# A nanobody against an ArnR1-like winged helix-turn-helix protein

An asparagine in a loop of the target, next to a lysine-bearing strand, lay within reach of all three CDRs of the starting nanobody. The target was an ArnR1-like winged helix-turn-helix domain-containing protein from Candidatus Bathyarchaeota. All structures and binding outcomes here were computed, and none was measured.

Target sequence: MTSNSIGMAKFNSHELQFALLKHEKNQIKGQRRGRLDIIAEILLFCEQQKTKTSIMYNTNLNYGQLKVHMDSLISQGLLVKKQNKYLTTDKGYRFLELFAQLNDLLDKY

Starting nanobody: QVQLQESGGGLVQAGGSLRLSCAVSGITVSINDMYWYRQAPGKQRELVAIIDLDGLIFYADSAKGRFTISRDNTKNTVYLQMDNLKPEDTAVYYCNADTGVGEYWGQGTQVTVSS

Backbone model:
Amino acid sequence: MTSNSIGMAKFNSHELQFALLKHEKNQIKGQRRGRLDIIAEILLFCEQQKTKTSIMYNTNLNYGQLKVHMDSLISQGLLVKKQNKYLTTDKGYRFLELFAQLNDLLDKY
Amino acid sequence: QVQLQESGGGLVQAGGSLRLSCAVSGITVSINDMYWYRQAPGKQRELVAIIDLDGLIFYADSAKGRFTISRDNTKNTVYLQMDNLKPEDTAVYYCNADTGVGEYWGQGTQVTVSS
Repeated sequence: MTSNSIGMAKFNSHELQFALLKHEKNQIKGQRRGRLDIIAEILLFCEQQKTKTSIMYNTNLNYGQLKVHMDSLISQGLLVKKQNKYLTTDKGYRFLELFAQLNDLLDKY
Repeated sequence: QVQLQESGGGLVQAGGSLRLSCAVSGITVSINDMYWYRQAPGKQRELVAIIDLDGLIFYADSAKGRFTISRDNTKNTVYLQMDNLKPEDTAVYYCNADTGVGEYWGQGTQVTVSS
């Protein structure tokens, strides 16, 4: 039972990256994005600080759509704004992990 | 004290060009997000163009290929070059700055495009 702790961080990192790659494949195939998919795209892109304009390009959202999502994510503590750049919080990473696990259970990939 | 002052609007015939200027004081344009918006009578204010603090530029679909946003850091001024103007471009054009801690608006400059 103690050997599980050695692999947990590595397992979570691989699972997260694999689920996020599956998510990107679905976007490439032109599947319609749900609200949670858009949130995941923003949070993944903002692993390093990003400007609002770069997020808009990466997510292919119009400005109005982006503003609604960004305001919500900041209010919920998933994203933080510092000096006009945006960064995913620890809570945001927890969302990404749960999102990946949910999609895996639903066999969406 | 932050002030944004637009200039360069006016009456122009369709197909013509105008260059709008936004003179900025109290903040530095090169380290802030700068925007152009417009509002036609009876319509909602809509985004036209962005130049962000990293210099990345975005245009609304209505502006792509015809409008060019730029800045001159030595004059602390943002520009909007508008080419091939159409009557549908008639609006009050606003300069806007987002500093991360505040949002500031100019008073606007009228652009009127006659057919």

Numbering is sequential along each chain and follows no antibody scheme. Every replacement was made in the nanobody, and each mutant was compared with its parent, the best design up to that point.

## Asp98Leu

With Asp98Leu in place, the binder was predicted to fall far short of the parent. In CDR3, Asp98 had formed salt bridges with target Lys52 and Lys81 and a backbone hydrogen bond with Asn84. The mutant could not be placed reliably on the target, plausibly because leucine offered the lysines no countercharge.

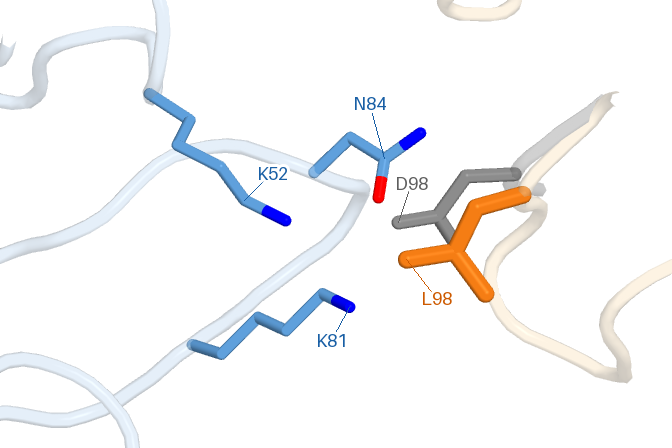
Asp98Leu laid onto the parent's pose, with the old side chain gray, the new one orange, and target Lys52, Lys81 and Asn84 blue. In every panel, a dashed line is a polar contact in that particular model; a bond that most other predictions lack is treated as absent in the text.

## Thr99Ile

Bearing Thr99Ile, the binder had essentially unchanged predicted affinity. This CDR3 residue only grazed target Asn84 before and after, so the threonine hydroxyl seemed dispensable.

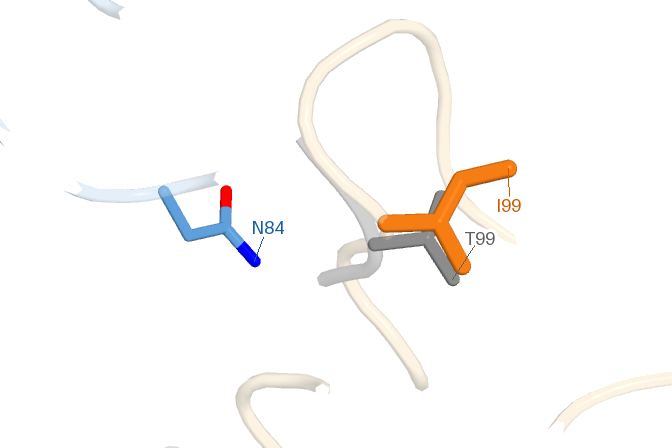
Thr99Ile beside target Asn84.

## Leu56Phe

Relative to the parent, Leu56Phe was expected to bind far worse. Leu56 of CDR2 had nestled against Thr53, Ser54 and Tyr57 on a target helix. The mutant's binding mode was uncertain, and a rigid ring may have fitted that space poorly.

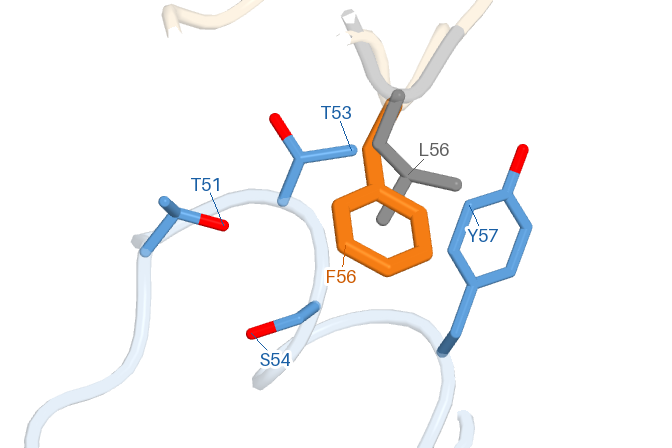
Leu56Phe with target Thr51, Thr53, Ser54 and Tyr57.

## Ile57Val

The binder bearing Ile57Val held the target about as well as the parent in the prediction. This CDR2 residue hydrogen-bonded to target Tyr57 through the backbone, which valine did equally. Elsewhere, target Asn84 gained a hydrogen bond from binder Asn32 and lost its contacts with Asp33, Asp98 and Gly100, to little net effect.

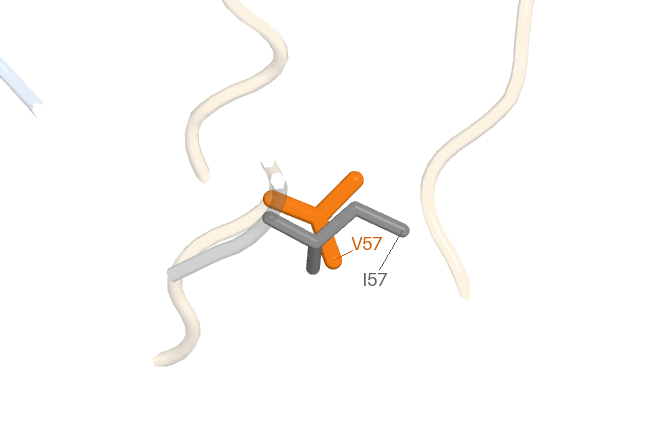
Ile57Val, with no target residue close enough to be drawn.

## Asp52Arg

With Asp52Arg, the modelled binder badly underperformed the parent. Asp52 of CDR2 had hydrogen-bonded to target Thr51 and rested against it and Thr53. No dependable complex emerged for the mutant. Arginine was probably too long for this spot, and its positive charge may have been unwelcome on a lysine-rich surface.

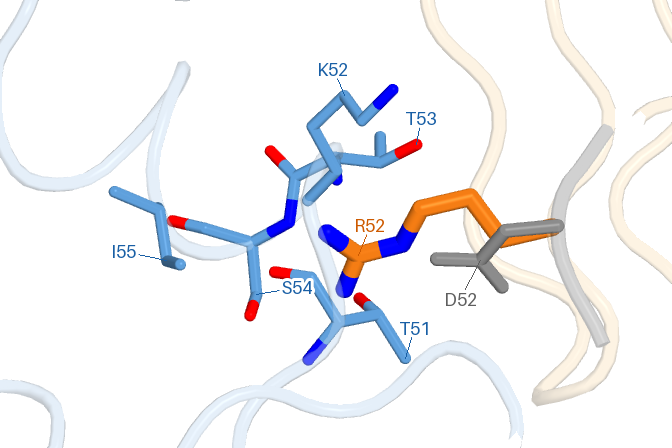
Asp52Arg laid onto the parent's pose, near target Thr51, Lys52 and Thr53.

## Leu53Glu

Carrying Leu53Glu, the binder was computed to bind far less strongly. Leu53 of CDR2 had lain against target Thr51, Asn84 and Lys85, and the mutant's position on the target was left in doubt. Although glutamate might have paired with Lys85, the result suggested a need for nonpolar contact here. Binder Asp54 already supplied that lysine with a salt bridge.

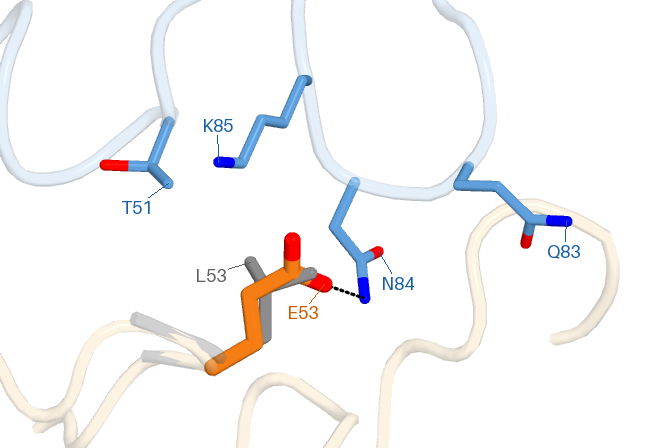
Leu53Glu with target Thr51, Gln83, Asn84 and Lys85.

## Phe58Ser

Compared with the parent, Phe58Ser was predicted to bind worse. The CDR2 phenylalanine had covered target Met56 and Tyr57, whereas serine only skimmed them and Thr53, presumably giving up hydrophobic burial. Binder Leu53 also lost contact with target Asn84, and Asp98 lost its salt bridge to Lys52.

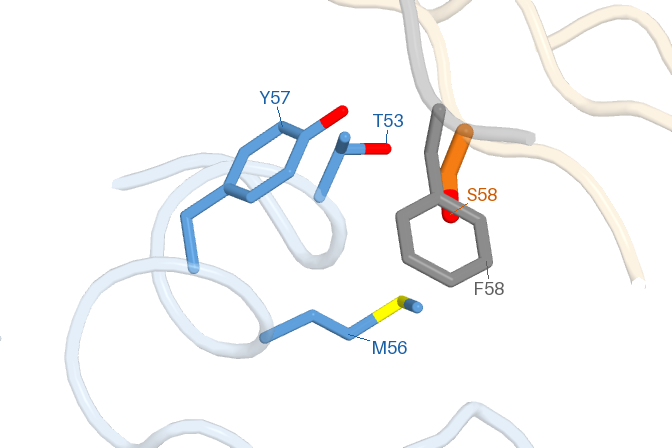
Phe58Ser with target Thr53, Met56 and Tyr57.

## Asp98Gln

The binder bearing Asp98Gln was expected to stick less well than the parent. Glutamine kept the backbone hydrogen bond to target Asn84 but lost the salt bridges to Lys52 and Lys81, and binder Asp33 slipped away from Asn84. The penalty was milder than with leucine, suggesting that polarity helped but could not stand in for negative charge.

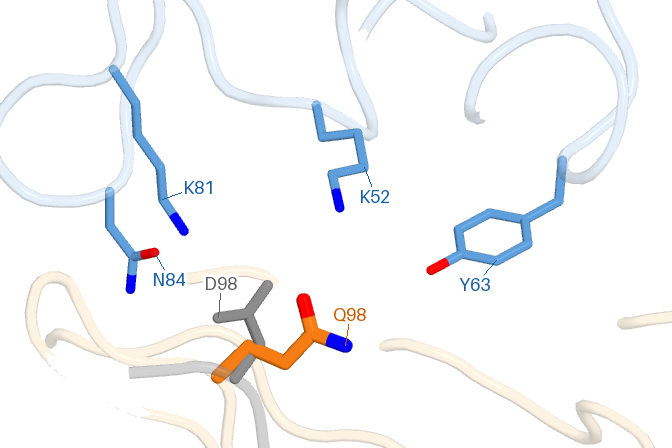
Asp98Gln with target Lys52, Tyr63, Lys81 and Asn84.

## Gly100Ala

With Gly100Ala, the binder appeared in the prediction to outbind the parent. This CDR3 position kept its backbone hydrogen bond to target Asn84. In CDR1, Ile31 gained a backbone hydrogen bond and Asn32 a hydrogen bond to the same asparagine, while Asp33 lost touch with it. Alanine allows fewer backbone conformations than glycine and may have steadied the loop. This mutant became the parent.

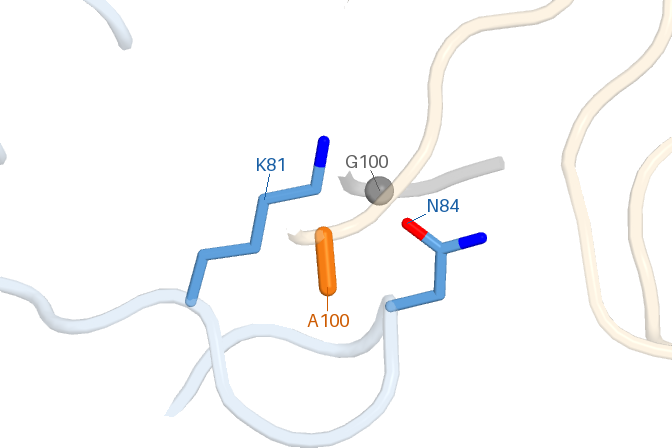
Gly100Ala with target Lys81 and Asn84.

## Asn32Ser

Bearing Asn32Ser, the binder had a higher predicted affinity. Asn32 of CDR1 had hydrogen-bonded to target Asn84, which serine merely brushed. The backbone bonds from binder Ile31 and Ala100 to Asn84 also disappeared, while Ala100 came to rest against target Gln83. These contacts did not readily explain the gain. The replacement was carried forward.

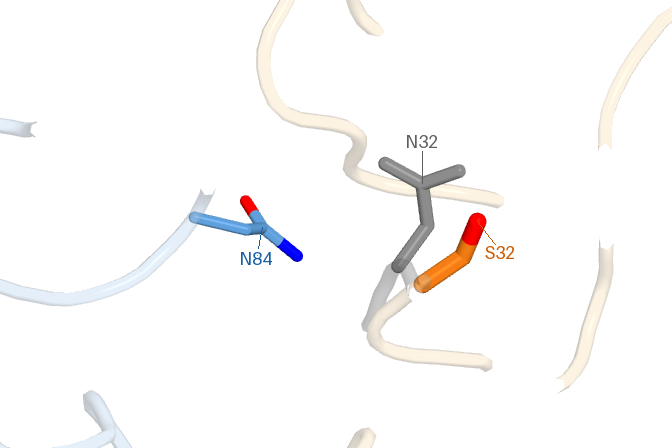
Asn32Ser beside target Asn84.

## Ile31Val

Relative to the new parent, Ile31Val was predicted to bind about the same. Both side chains made only glancing contact with target Asn84 from CDR1, so the missing carbon probably had little to do.

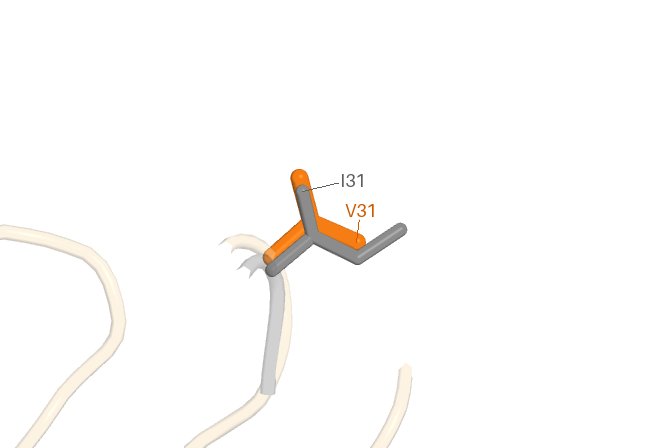
Ile31Val, with no target residue near enough to be shown.

## Phe58Trp

The binder bearing Phe58Trp was modelled as sticking about as well as the parent. Tryptophan covered target Met56 and Tyr57 as phenylalanine had. Together with the serine mutant, this suggested that the patch rewarded a large hydrophobic face but offered nothing more to a bigger ring.

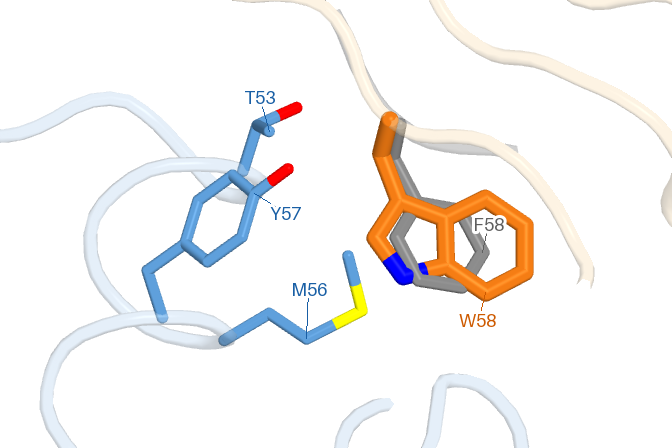
Phe58Trp with target Thr53, Met56 and Tyr57.

## Tyr35Leu

With Tyr35Leu in place, the binder was predicted to surpass the parent. Tyr35 of CDR1 had both leaned on target Tyr63 and hydrogen-bonded to it, and leucine kept only the nonpolar contact. Binder Ala100 regained its backbone bond to target Asn84, and Glu103 formed a salt bridge with Lys67. The smaller side chain may have let CDR3 settle more favorably. This mutant became the parent, now carrying Asn32Ser/Tyr35Leu/Gly100Ala.

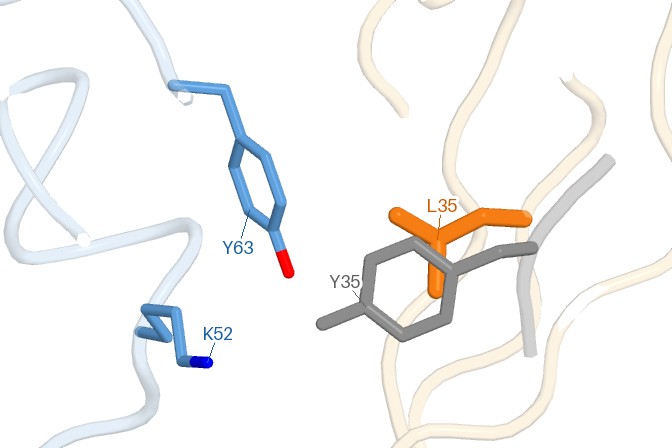
Tyr35Leu with target Lys52 and Tyr63.

## Leu53Asn

Carrying Leu53Asn, the binder was expected to bind much less strongly. Asparagine gave up leucine's contacts with target Thr51 and Lys85 and hydrogen-bonded to the Gln83 backbone, while binder Asp33 gained a hydrogen bond to Asn84. The new polar bonds apparently could not repay the lost packing.

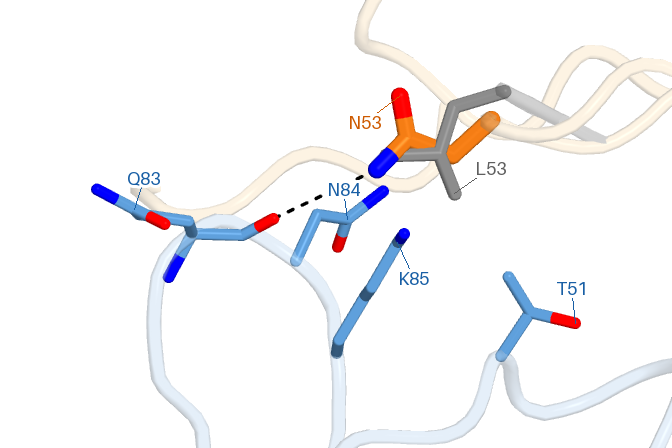
Leu53Asn with target Thr51, Gln83, Asn84 and Lys85.

## Leu56Phe in the Asn32Ser/Tyr35Leu/Gly100Ala parent

Relative to this parent, Leu56Phe was again computed to bind far worse. The ring touched target Thr53 and Ser54 but missed Tyr57, which leucine had reached. The shape of the side chain therefore seemed to matter beyond its hydrophobicity.

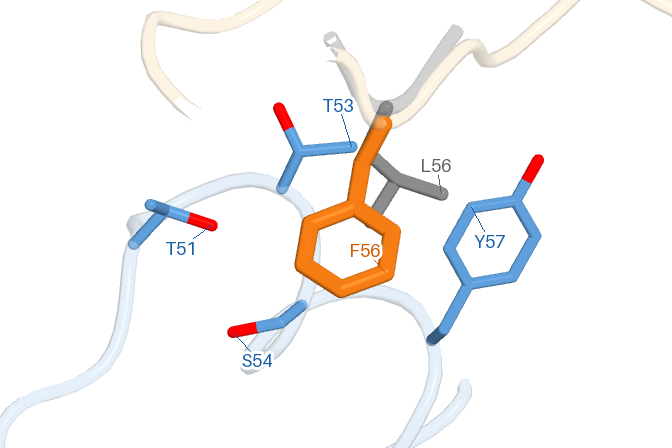
Leu56Phe in the later parent, with target Thr51, Thr53, Ser54 and Tyr57.

## Ala100Met

The binder bearing Ala100Met was predicted to hold on about as well as the parent. Alanine had sat against target Gln83 and Asn84, while methionine stretched along Lys81, Lys82 and Gln83. The backbone bond to Asn84 remained, and binder Ile31 regained its own. The cost of ordering a flexible side chain may have offset the added contact.

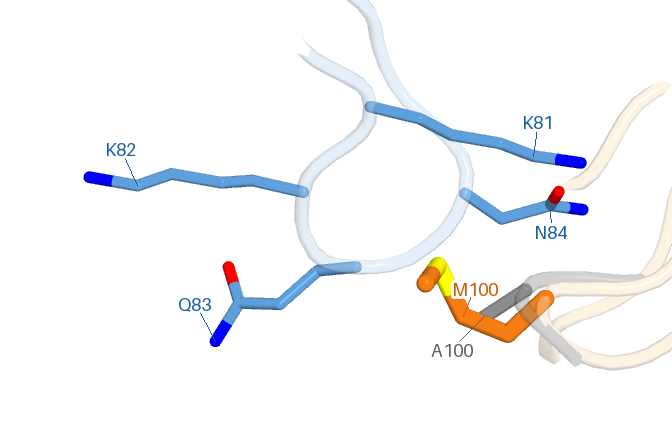
Ala100Met with target Lys81, Lys82, Gln83 and Asn84.

## Leu53His

With Leu53His, the modelled binder fell well below the parent. Histidine still met target Lys85 but traded Thr51 for Asn84, and binder Ala100 lost its backbone bond to Asn84. Like glutamate and asparagine, this more polar residue seemed unable to reproduce leucine's fit.

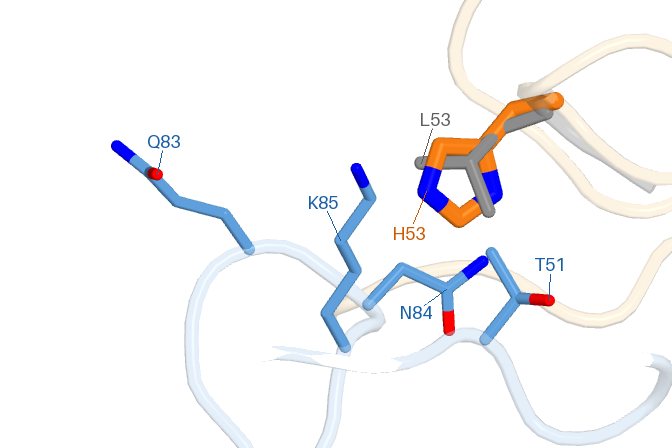
Leu53His with target Thr51, Gln83, Asn84 and Lys85.

## Thr99Met

Bearing Thr99Met, the binder had a lower predicted affinity. Position 99 kept the backbone hydrogen bond to target Lys81 seen in this parent, but binder Ala100 lost its packing against Asn84 and Glu103 lost its salt bridge to Lys67. Since isoleucine had been tolerated in an earlier parent, a beta-branched residue may have helped hold CDR3 in shape.

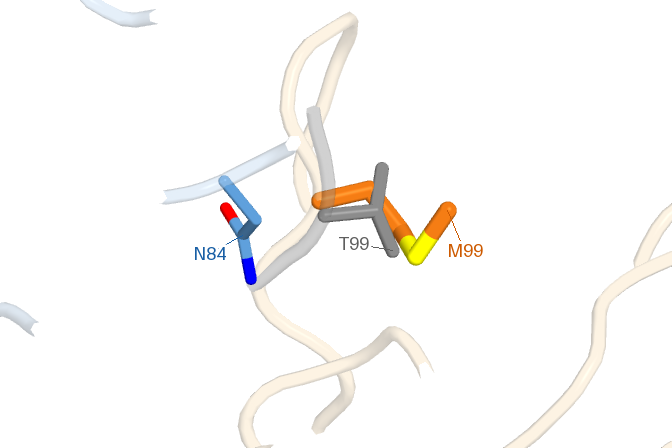
Thr99Met beside target Asn84.

## The resulting design

The best design was Asn32Ser/Tyr35Leu/Gly100Ala. It was predicted to bind far better than the starting nanobody, and its interface was modelled with confidence.

Final sequence: QVQLQESGGGLVQAGGSLRLSCAVSGITVSISDMLWYRQAPGKQRELVAIIDLDGLIFYADSAKGRFTISRDNTKNTVYLQMDNLKPEDTAVYYCNADTAVGEYWGQGTQVTVSS

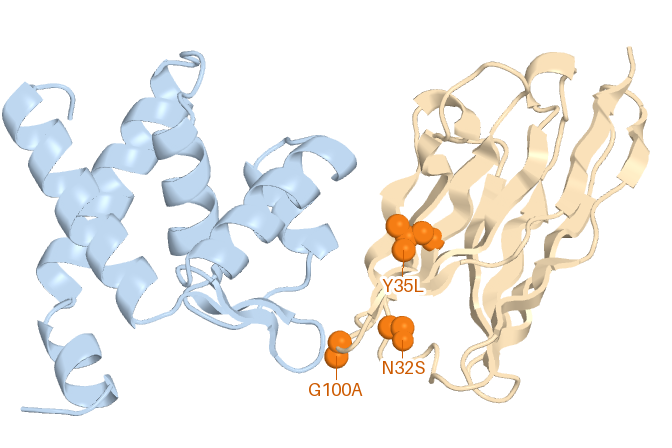
The whole final complex, with the target pale blue, the binder pale orange and the side chains that differ from the start as orange spheres.

## What the target wanted from a binder

The predictions favored a closely fitted CDR2. Its Leu53 lay against target Thr51 and Lys85, Leu56 against Thr53, Ser54 and Tyr57, and an aromatic residue at 58 over Met56 and Tyr57. Binder Asp52 added a hydrogen bond to target Thr51.

Acidic residues answered the target's lysines: binder Asp98 paired with Lys52 and Lys81, Asp54 with Lys85, and Glu103 with Lys67, though only Asp98 was tested directly. Target Tyr63 was met by nonpolar side chains, with leucine preferred to tyrosine at binder position 35, alongside Ile50 and framework Leu47. Near target Asn84, the predictions favored serine over asparagine at 32 and alanine over glycine at 100, where methionine also served. Valine was tolerated at 31 and 57.

The choices to avoid, by these predictions, were a neutral residue at 98, arginine at 52, polar residues at 53, phenylalanine at 56, serine at 58 and methionine at 99. Extra hydrogen bonds alone were a poor guide to predicted binding.